Target, the capsid maturation protease and MuF-like minor capsid fusion protein: MPTEAAEFQLLLTRLTVELGGEIADLLARIAGMQPVEQMAYITAAYPEVVTPYLAASNDLTQAWYEAQPVVVAPSAPAFETVAAPLLDVETLAISGRWSLTQGKPVEALQGSATRSVFDQSRRTISDNVEREPGARWARYASANACNFCKMLATRGAVYTSEASALGVTGRSVNLETSDRRAIAAGQMTRDEALARRSTFRSAREAGKRGRQVGDARVGALRGSQQYGDKYHDWCHCIAVAVRPGGSYEPPSYVEQWDKQYAAAVTATREAGQTKGKYGAIDFKAVLRQMDAQQREQTSTP

Starting design, a 75-residue minibinder: DDDDDSDEDDIQDIIRMILRALARLRRAAADDDDDSEDEMESLMPFLQELLKDHGHPELRILFKVLLRMRRRRRR

Predicted structure:
């Protein structure tokens, strides 16, 4: 069975539509309560509504992971996935209460719940990748993804841990297209590609050029930034397991997104929007530049 | 004038029904309610027949979910 990332993403999306209906019903039931009563009710009820859907997200994800192409020795036992721990009740309750304070509480709850369902799936993928030797995972985003997901999908996409996937390490532009393809093909990990750049901070501070990695020289380090984990409520990007011997080819539109991202980085630099001790490009400024360029496109004949 | 569009709408409705059932199964399991096993067993022959006539990838994933749940619970 092929990867079928688009079909799996659609399945998770349909799951969130069902959850969204239950959330709308929940809010309708409490609409007549005073705000303090609504807060108390949501503290218990919102986690009760959401948690079964997180478990279902694990179910769908585990079946999908186990169906991914894999090449193992004939005598090797079948790999059995484990479910990632469910997001805890207190965290859900906090998110629920915060969502009630927003201008459109139903939409805020639905967006937060949607993120939780997709986060659950991504965590189950990454947990099992860590358990299966030689496994990796890649990001998949649909053609109509938000700019944050577009940026992540262009970063070259094969990870071995959640921590390496959530960090953003800036280089002169992006990882080379050949590096991203090598990562997707399993010939190099993303951590290895990023590690080729780690001494650039040291080299820049000492006046040294980049470092040799194999036969290649890697460009100057631009810095690293943590990106927000709640920045993209309603984000539907998924993690795709790339099991041992498997491969992942990004959709064709990712190449266009790579060009858009590179242009936004250039525009951000030309506007002088840098941060950090070493003049690192401001990732959030790059996202704003992508937004601005898209708005200009809709206003230009 | 296109039967394929009508079949796809029906398949999407079935997928939503199964996803609602899966959420109910997980809620019932959290409440230590054994009704979830009966619902799972009733869905499997229906999905198996649908898969013979339709190669829909979402249905294949859902069927594997139910098989995994049955196998795990029998242990």
């Amino acid at each position: 069975m092929p990867t079928e990332a688009a079909e799996f993403q659609l399945l998770l999306t349909r799951l969130t539509v069902e959850l969204g209906g239950e959330i709308a019903d929940l809010l309708a039931r409490i609409a007549g309560m005073q705000p303090v009563e609504q807060m108390a009710y949501i503290t218990a009820a919102y986690p009760e509504v959401v948690t079964p859907y997180l478990a279902a997200s694990n179910d769908l994800t585990q079946a999908w992971y186990e169906a991914q192409p894999v090449v193992v020795a004939p005598s090797a036992p079948a790999f059995e996935t484990v479910a990632a721990p469910l997001l805890d009740v207190e965290t859900l309750a906090i998110s629920g209460r915060w969502s009630l304070t927003q201008g459109k509480p139903v939409e805020a709850l639905q967006g937060s719940a949607t993120r939780s369902v997709f986060d659950q799936s991504r965590r189950t993928i990454s947990d099992n990748v860590e358990r299966e030797p030689g496994a990796r995972w890649a990001r998949y985003a649909s053609a109509n993804a938000c700019n944050f997901c577009k940026m992540l999908a262009t970063r070259g996409a094969v990870y071995t841990s959640e921590a390496s996937a959530l960090g953003v390490t800036g280089r002169s532009v992006n990882l080379e297209t050949s590096d991203r393809r090598a990562i997707a093909a399993g010939q190099m990990t993303r951590d290895e590609a990023l590690a080729r750049r780690s001494t650039f901070r040291s080299a820049r501070e000492a006046g040294k050029r980049g470092r040799q990695v194999g036969d290649a020289r890697v460009g100057a380090l631009r810095g690293s930034q943590q990106y927000g984990d709640k920045y993209h409520d309603w984000c539907h990007c998924i993690a795709v397991a790339v099991r041992p011997g498997g491969s992942y080819e990004p959709p064709s539109y990712v190449e266009q997104w790579d060009k858009q991202y590179a242009a936004a980085v250039t525009a951000t630099r030309e506007a002088g929007q840098t941060k950090g001790k070493y003049g690192a490009i401001d990732f959030k400024a790059v996202l704003r530049q992508m937004d601005a360029q898209q708005r200009e496109q809709t206003s230009t004949p | 004038d296109d039967d394929d569009d009508s079949d796809e709408d029906d398949i999407q409705d079935i997928i939503r029904m199964i996803l609602r059932a899966l959420a109910r199964l997980r809620r019932a399991a959290a409440d230590d309610d054994d009704d979830s096993e009966d619902e799972m067993e009733s869905l499997m022959p229906f999905l198996q027949e649908l898969l013979k006539d339709h190669g829909h990838p979402e249905l294949r994933i859902l069927f594997k979910v139910l098989l995994r749940m049955r196998r795990r619970r029998r242990r």

The site is largely helical. Target residues Phe8, Leu11, Leu15, Pro52, Tyr53, Ala56, Leu60, Ala63 and Trp64 form a nonpolar surface, accompanied by Arg14 and the acidic Glu4, Glu7, Glu18, Glu22, Asp59 and Glu66. The binder meets it with helices 1 and 3.

All structures are predicted, and changes in binding are computed from them rather than measured. Each round mutates the reference, the best binder so far, and mutations carry forward only when the variant ranks better.

## Round 1: E58D/L62N

In binder helix 3, Glu58 forms a salt bridge with target Arg14 and touches Glu7, Leu10 and Leu11, while binder Leu62 also meets target Leu11. The variant ranks far worse and cannot be placed reliably on the target. A polar asparagine may disrupt nonpolar packing, though the shorter aspartate could also contribute.

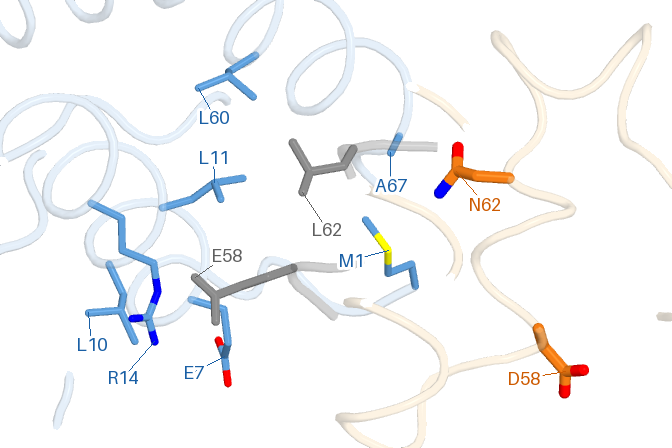
E58D/L62N overlaid on the reference pose near target Glu7, Leu11 and Arg14, with old side chains gray, new ones orange and target residues blue. Only one of the repeated predictions is pictured each time, with dashes for its possible hydrogen bonds; the text goes by what most predictions agree on, which may be fewer bonds.

## Round 2: A30R/E58N

Ala30 in binder helix 1 has no stable target partner, and Glu58 pairs with target Arg14. The ranking is essentially unchanged. Arg30 only grazes the target, while Asn58 hydrogen-bonds to the backbone of target Glu7 and stays against Leu11. This bond, and a new one from binder Gln12 to target Arg14, may offset the lost salt bridge.

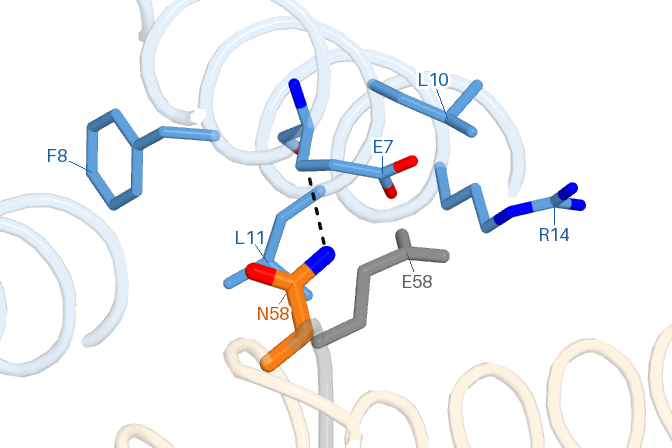
E58N beside target Glu7, Leu11 and Arg14.

## Round 3: R27I/K64T

Binder Arg27, in helix 1, forms a salt bridge with target Glu22 and touches Pro52; Lys64, in helix 3, meets target Ala67. Replacing both gives a design that ranks worse. Ile27 keeps the proline contact, and Thr64 meets target Ala63. Losing the charge pair is a plausible cost, even though binder Arg20 now reaches target Glu22.

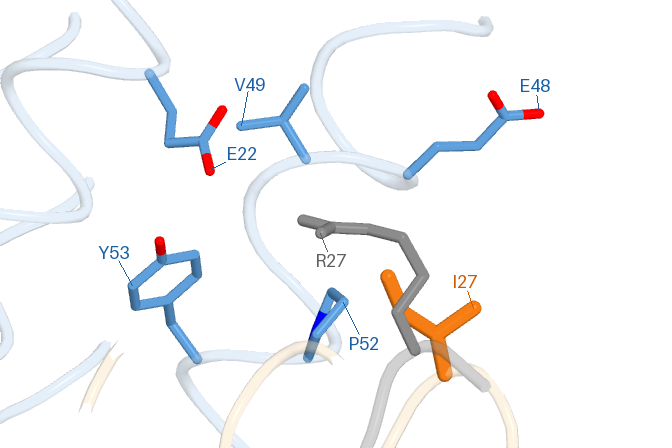
R27I beside target Glu22 and Pro52.

## Round 4: Q12D/P57F/I61L

Gln12 in binder helix 1 lies against target Arg14. In helix 3, Pro57 touches target Glu7, and Ile61 touches target Phe8 and Leu11. The combination ranks better and becomes the reference.

Asp12 forms a salt bridge with target Arg14. Phe57 spreads across target Glu4, Glu7, Phe8 and Trp64, and Leu61 contacts target Phe8, Ala63 and Trp64. Charge pairing and fuller burial of the aromatic rings probably help, but no single mutation can be credited.

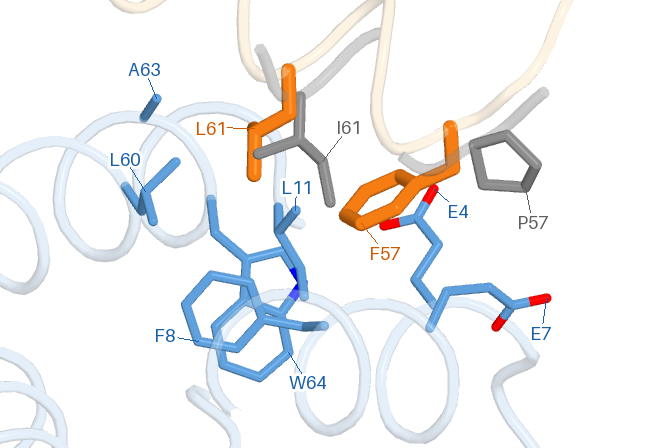
P57F/I61L with target Glu4, Glu7, Phe8, Ala63 and Trp64.

## Round 5: L19I/R20N

On binder helix 1, Leu19 rests against target Leu11, Arg14 and Leu15, and Arg20 pairs with target Glu18. This variant ranks worse. Ile19 loses the Arg14 contact, and Asn20 offers Glu18 only a hydrogen bond. Salt bridges from binder Arg16 and Glu58 also disappear, suggesting a wider disturbance of charge pairing.

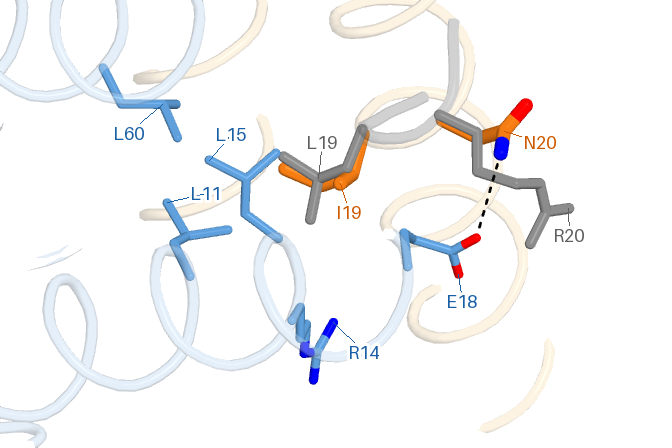
L19I/R20N with target Leu11, Arg14, Leu15 and Glu18.

## Round 6: R26K/L61A

Arg26 in binder helix 1 touches target Pro52 and Ala55 and pairs with Asp59. Binder Leu61 sits among target Phe8, Ala63 and Trp64. The result ranks far worse. Lys26 preserves the salt bridge and packing, whereas Ala61 merely brushes target Leu11. The space left by removing leucine is the likelier cause, although neither mutation is tested alone.

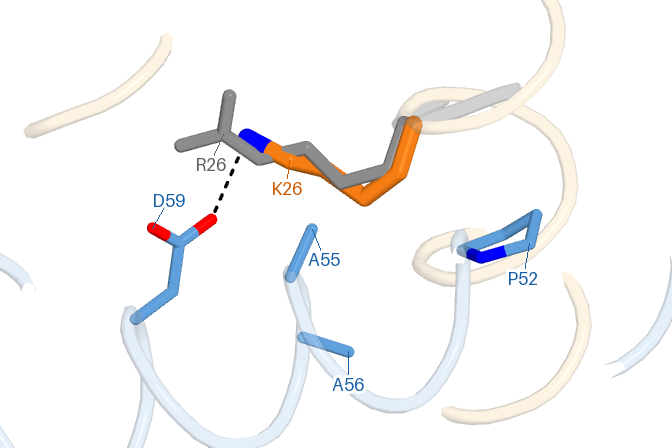
R26K with target Pro52, Ala55, Ala56 and Asp59.

## Round 7: A23I/R26I

Ala23 in binder helix 1 touches target Tyr53, a turn away from Arg26 and its salt bridge to target Asp59. With both isoleucines, the design ranks better and replaces the reference.

Ile23 covers target Pro52 and Tyr53, and Ile26 covers target Pro52, Ala55 and Ala56. Binder Arg72 takes over the Asp59 salt bridge, while binder Arg27 gains a hydrogen bond to the backbone of target Val49. Branched hydrocarbon side chains appear to suit this nonpolar patch, perhaps helped by the nearby acid finding another partner.

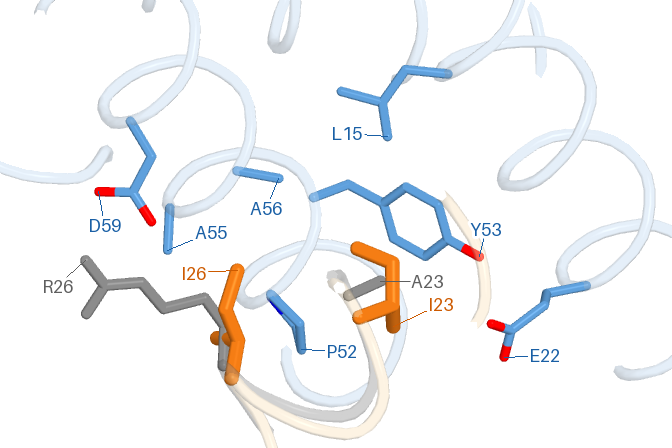
A23I/R26I with target Pro52, Tyr53, Ala55, Ala56 and Asp59.

## Round 8: S6E/A30R

Neither Ser6, in a binder loop, nor Ala30, in helix 1, contacts the target consistently. The variant ranks about level with the reference. Glu6 finds no lasting partner and Arg30 only skims target Thr51, so both charges probably lie too far out to matter.

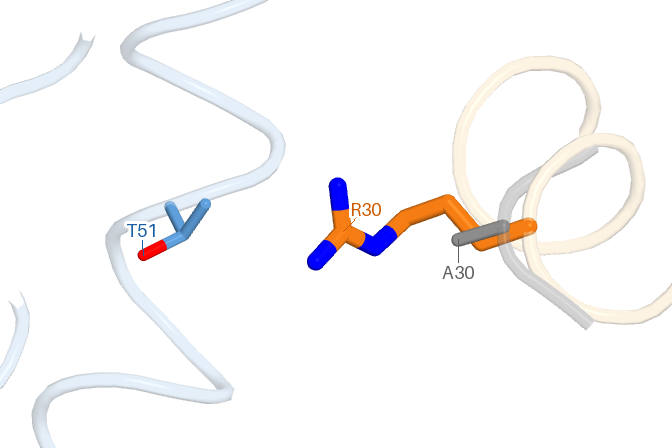
A30R near target Thr51.

## Round 9: D53R/E58N

Asp53 in binder helix 2 lacks a regular target contact, and Glu58 now rests only against target Leu11. Little changes in the ranking. Arg53 remains unengaged, while Asn58 keeps the leucine contact and again bonds to the backbone of target Glu7. Binder Phe57 trades target Glu7 and Phe8 for Ala67, so gains and losses may cancel.

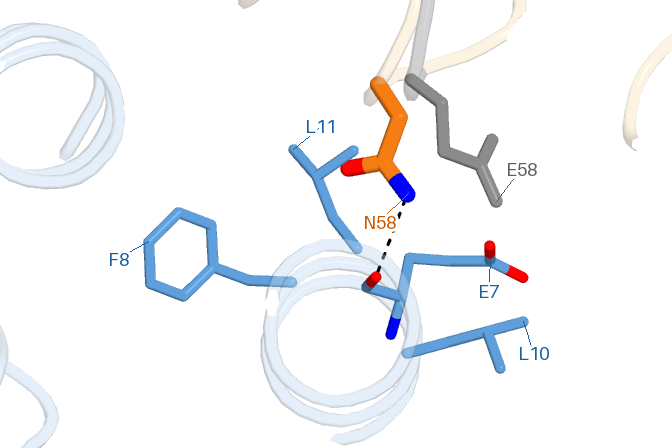
E58N with target Glu7, Phe8, Leu10 and Leu11.

## Round 10: S6E/E8Q

Binder Ser6 and Glu8, the latter early in helix 1, have no persistent target partners. The pair of mutations ranks about the same as the reference. Neither new side chain engages the target, which likely explains the indifference.

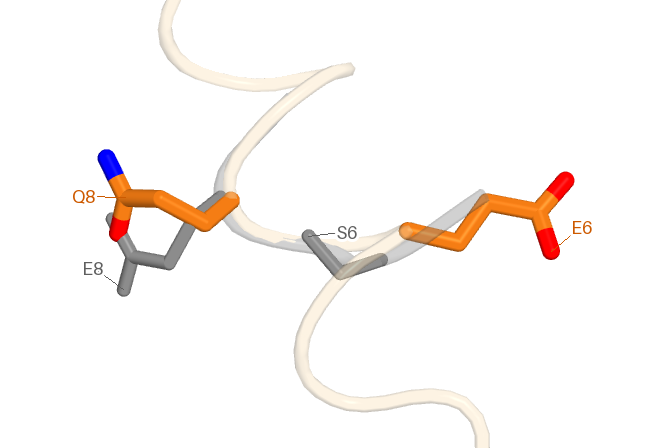
S6E/E8Q, with no target residue near enough to show.

## Round 11: R16A/M69L

Arg16 in binder helix 1 forms a salt bridge with target Glu18, and Met69 in helix 3 grazes target Asp59. The design ranks neither clearly better nor worse. Ala16 and Leu69 make only marginal contact with those acids. The bridge seems dispensable, possibly because binder Arg20 still pairs with target Glu18.

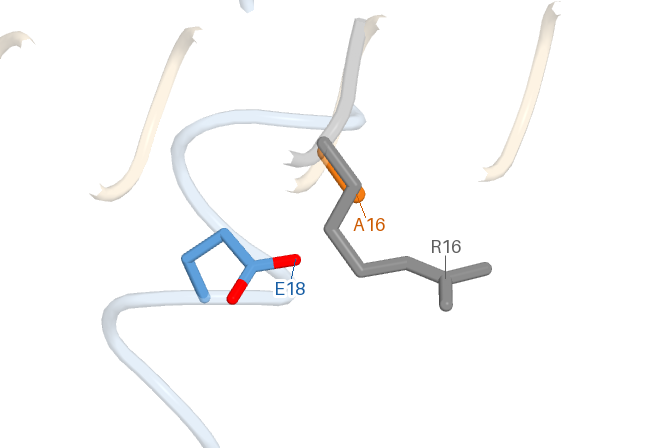
R16A beside target Glu18.

## Round 12: R16A/L51V/E58N

Binder Arg16 pairs with target Glu18, Leu51 in helix 2 has no stable target contact, and Glu58 touches target Leu11. Together the mutations leave the rank about where it was. Ala16 gives up the salt bridge, Val51 stays unengaged, and Asn58 bonds to the backbone of target Glu7. Binder Phe57 again loses target Phe8, which may counter any benefit of that bond.

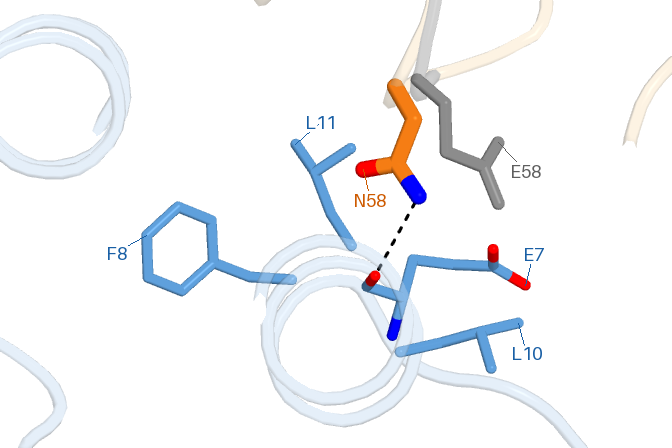
E58N near target Glu7, Phe8 and Leu11.

## Round 13: D12W/I15D/L61Y

In binder helix 1, Asp12 pairs with target Arg14, and Ile15 lightly contacts target Leu11 and Arg14. Binder Leu61 meets target Phe8, Ala63 and Trp64. The variant ranks far worse, and no dependable binding pose emerges. A lost salt bridge, a charge beside nonpolar surface and crowding by tyrosine are all possible causes.

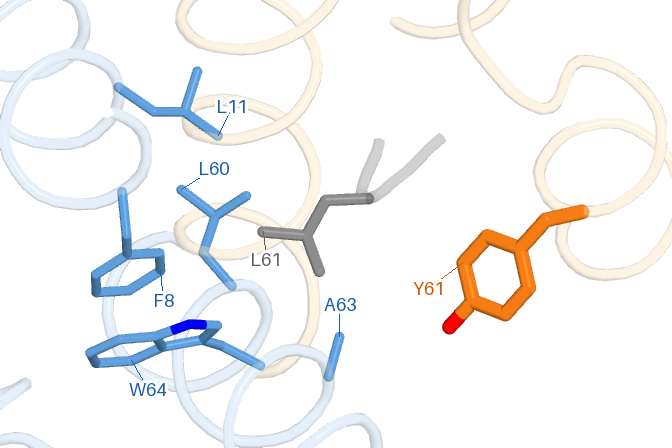
L61Y overlaid on the reference pose near target Phe8, Ala63 and Trp64.

## Round 14: R20S/L22I

Along binder helix 1, Arg20 pairs with target Glu18 and Leu22 lies against target Ala56. The ranking hardly moves. Ser20 and Ile22 retain only faint contact with these partners, while binder Ile23 gains target Leu15. Mirroring round 11, binder Arg16 may suffice for target Glu18.

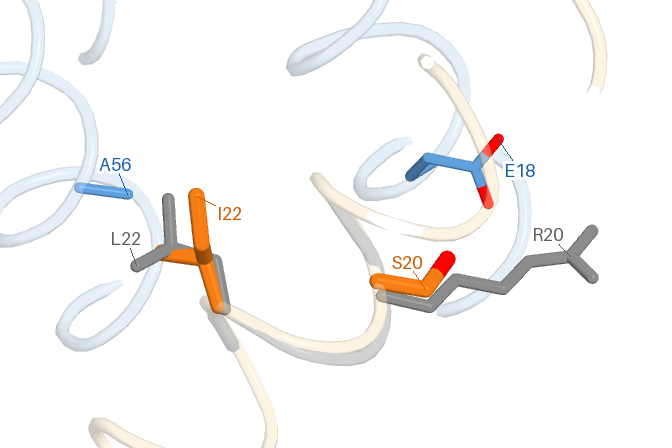
R20S/L22I with target Glu18 and Ala56.

## Round 15: I15S/F57R/L62A

Binder Phe57 covers target Glu4, Glu7, Phe8 and Trp64, while Ile15 brushes target Leu11 and Arg14, and Leu62 brushes target Leu60. This design ranks far worse, and its placement is too uncertain to assign contacts. It may suffer from losing aromatic packing, or from weakened support between the binder's own helices.

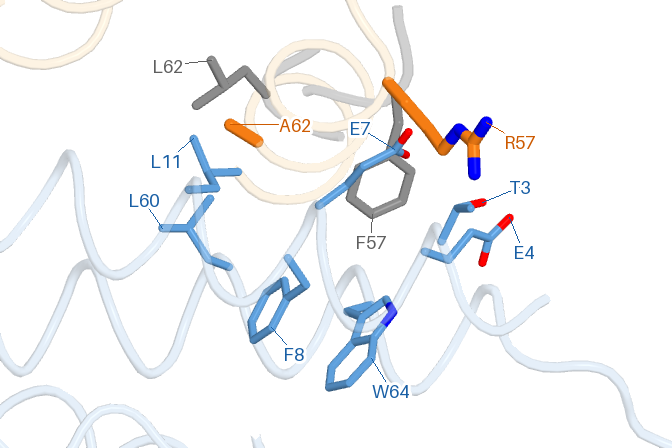
F57R/L62A overlaid on the reference pose near target Phe8, Leu60 and Trp64.

## Final design and site preferences

The best design comes from round 7 and carries Q12D/A23I/R26I/P57F/I61L. It ranks better than the start, and its interface is predicted with confidence.

Final sequence: DDDDDSDEDDIDDIIRMILRALIRLIRAAADDDDDSEDEMESLMPFLQELLKDHGHFELRLLFKVLLRMRRRRRR

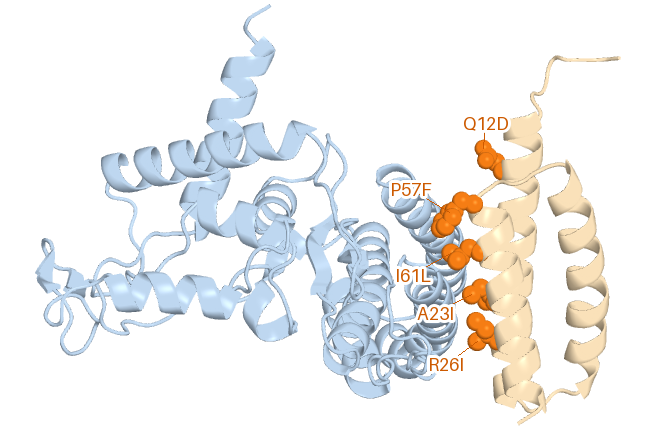
The final complex, with the target pale blue, the binder pale orange and side chains that differ from the start as orange spheres.

The predictions favor nonpolar coverage of two target patches: binder Phe57 and Leu61 against target Phe8 and Trp64, and binder Ile23 and Ile26 around target Pro52, Tyr53 and Ala56. Binder Leu19 and Val65 add contacts with the target's leucines. Complementary charges complete the modelled interface, with binder Asp12, Arg27, Arg68 and Arg72 pairing with target Arg14, Glu22, Glu66 and Asp59, respectively. Either Arg16 or Arg20 of the binder appears sufficient for target Glu18.

Since mutations always come in groups, cautions about single positions are inferences. The predictions favor keeping binder Leu19 and Arg27, avoiding alanine or tyrosine at position 61, and retaining substantial nonpolar side chains at 15, 57 and 62. Added charge outside the interface brings no evident predicted gain.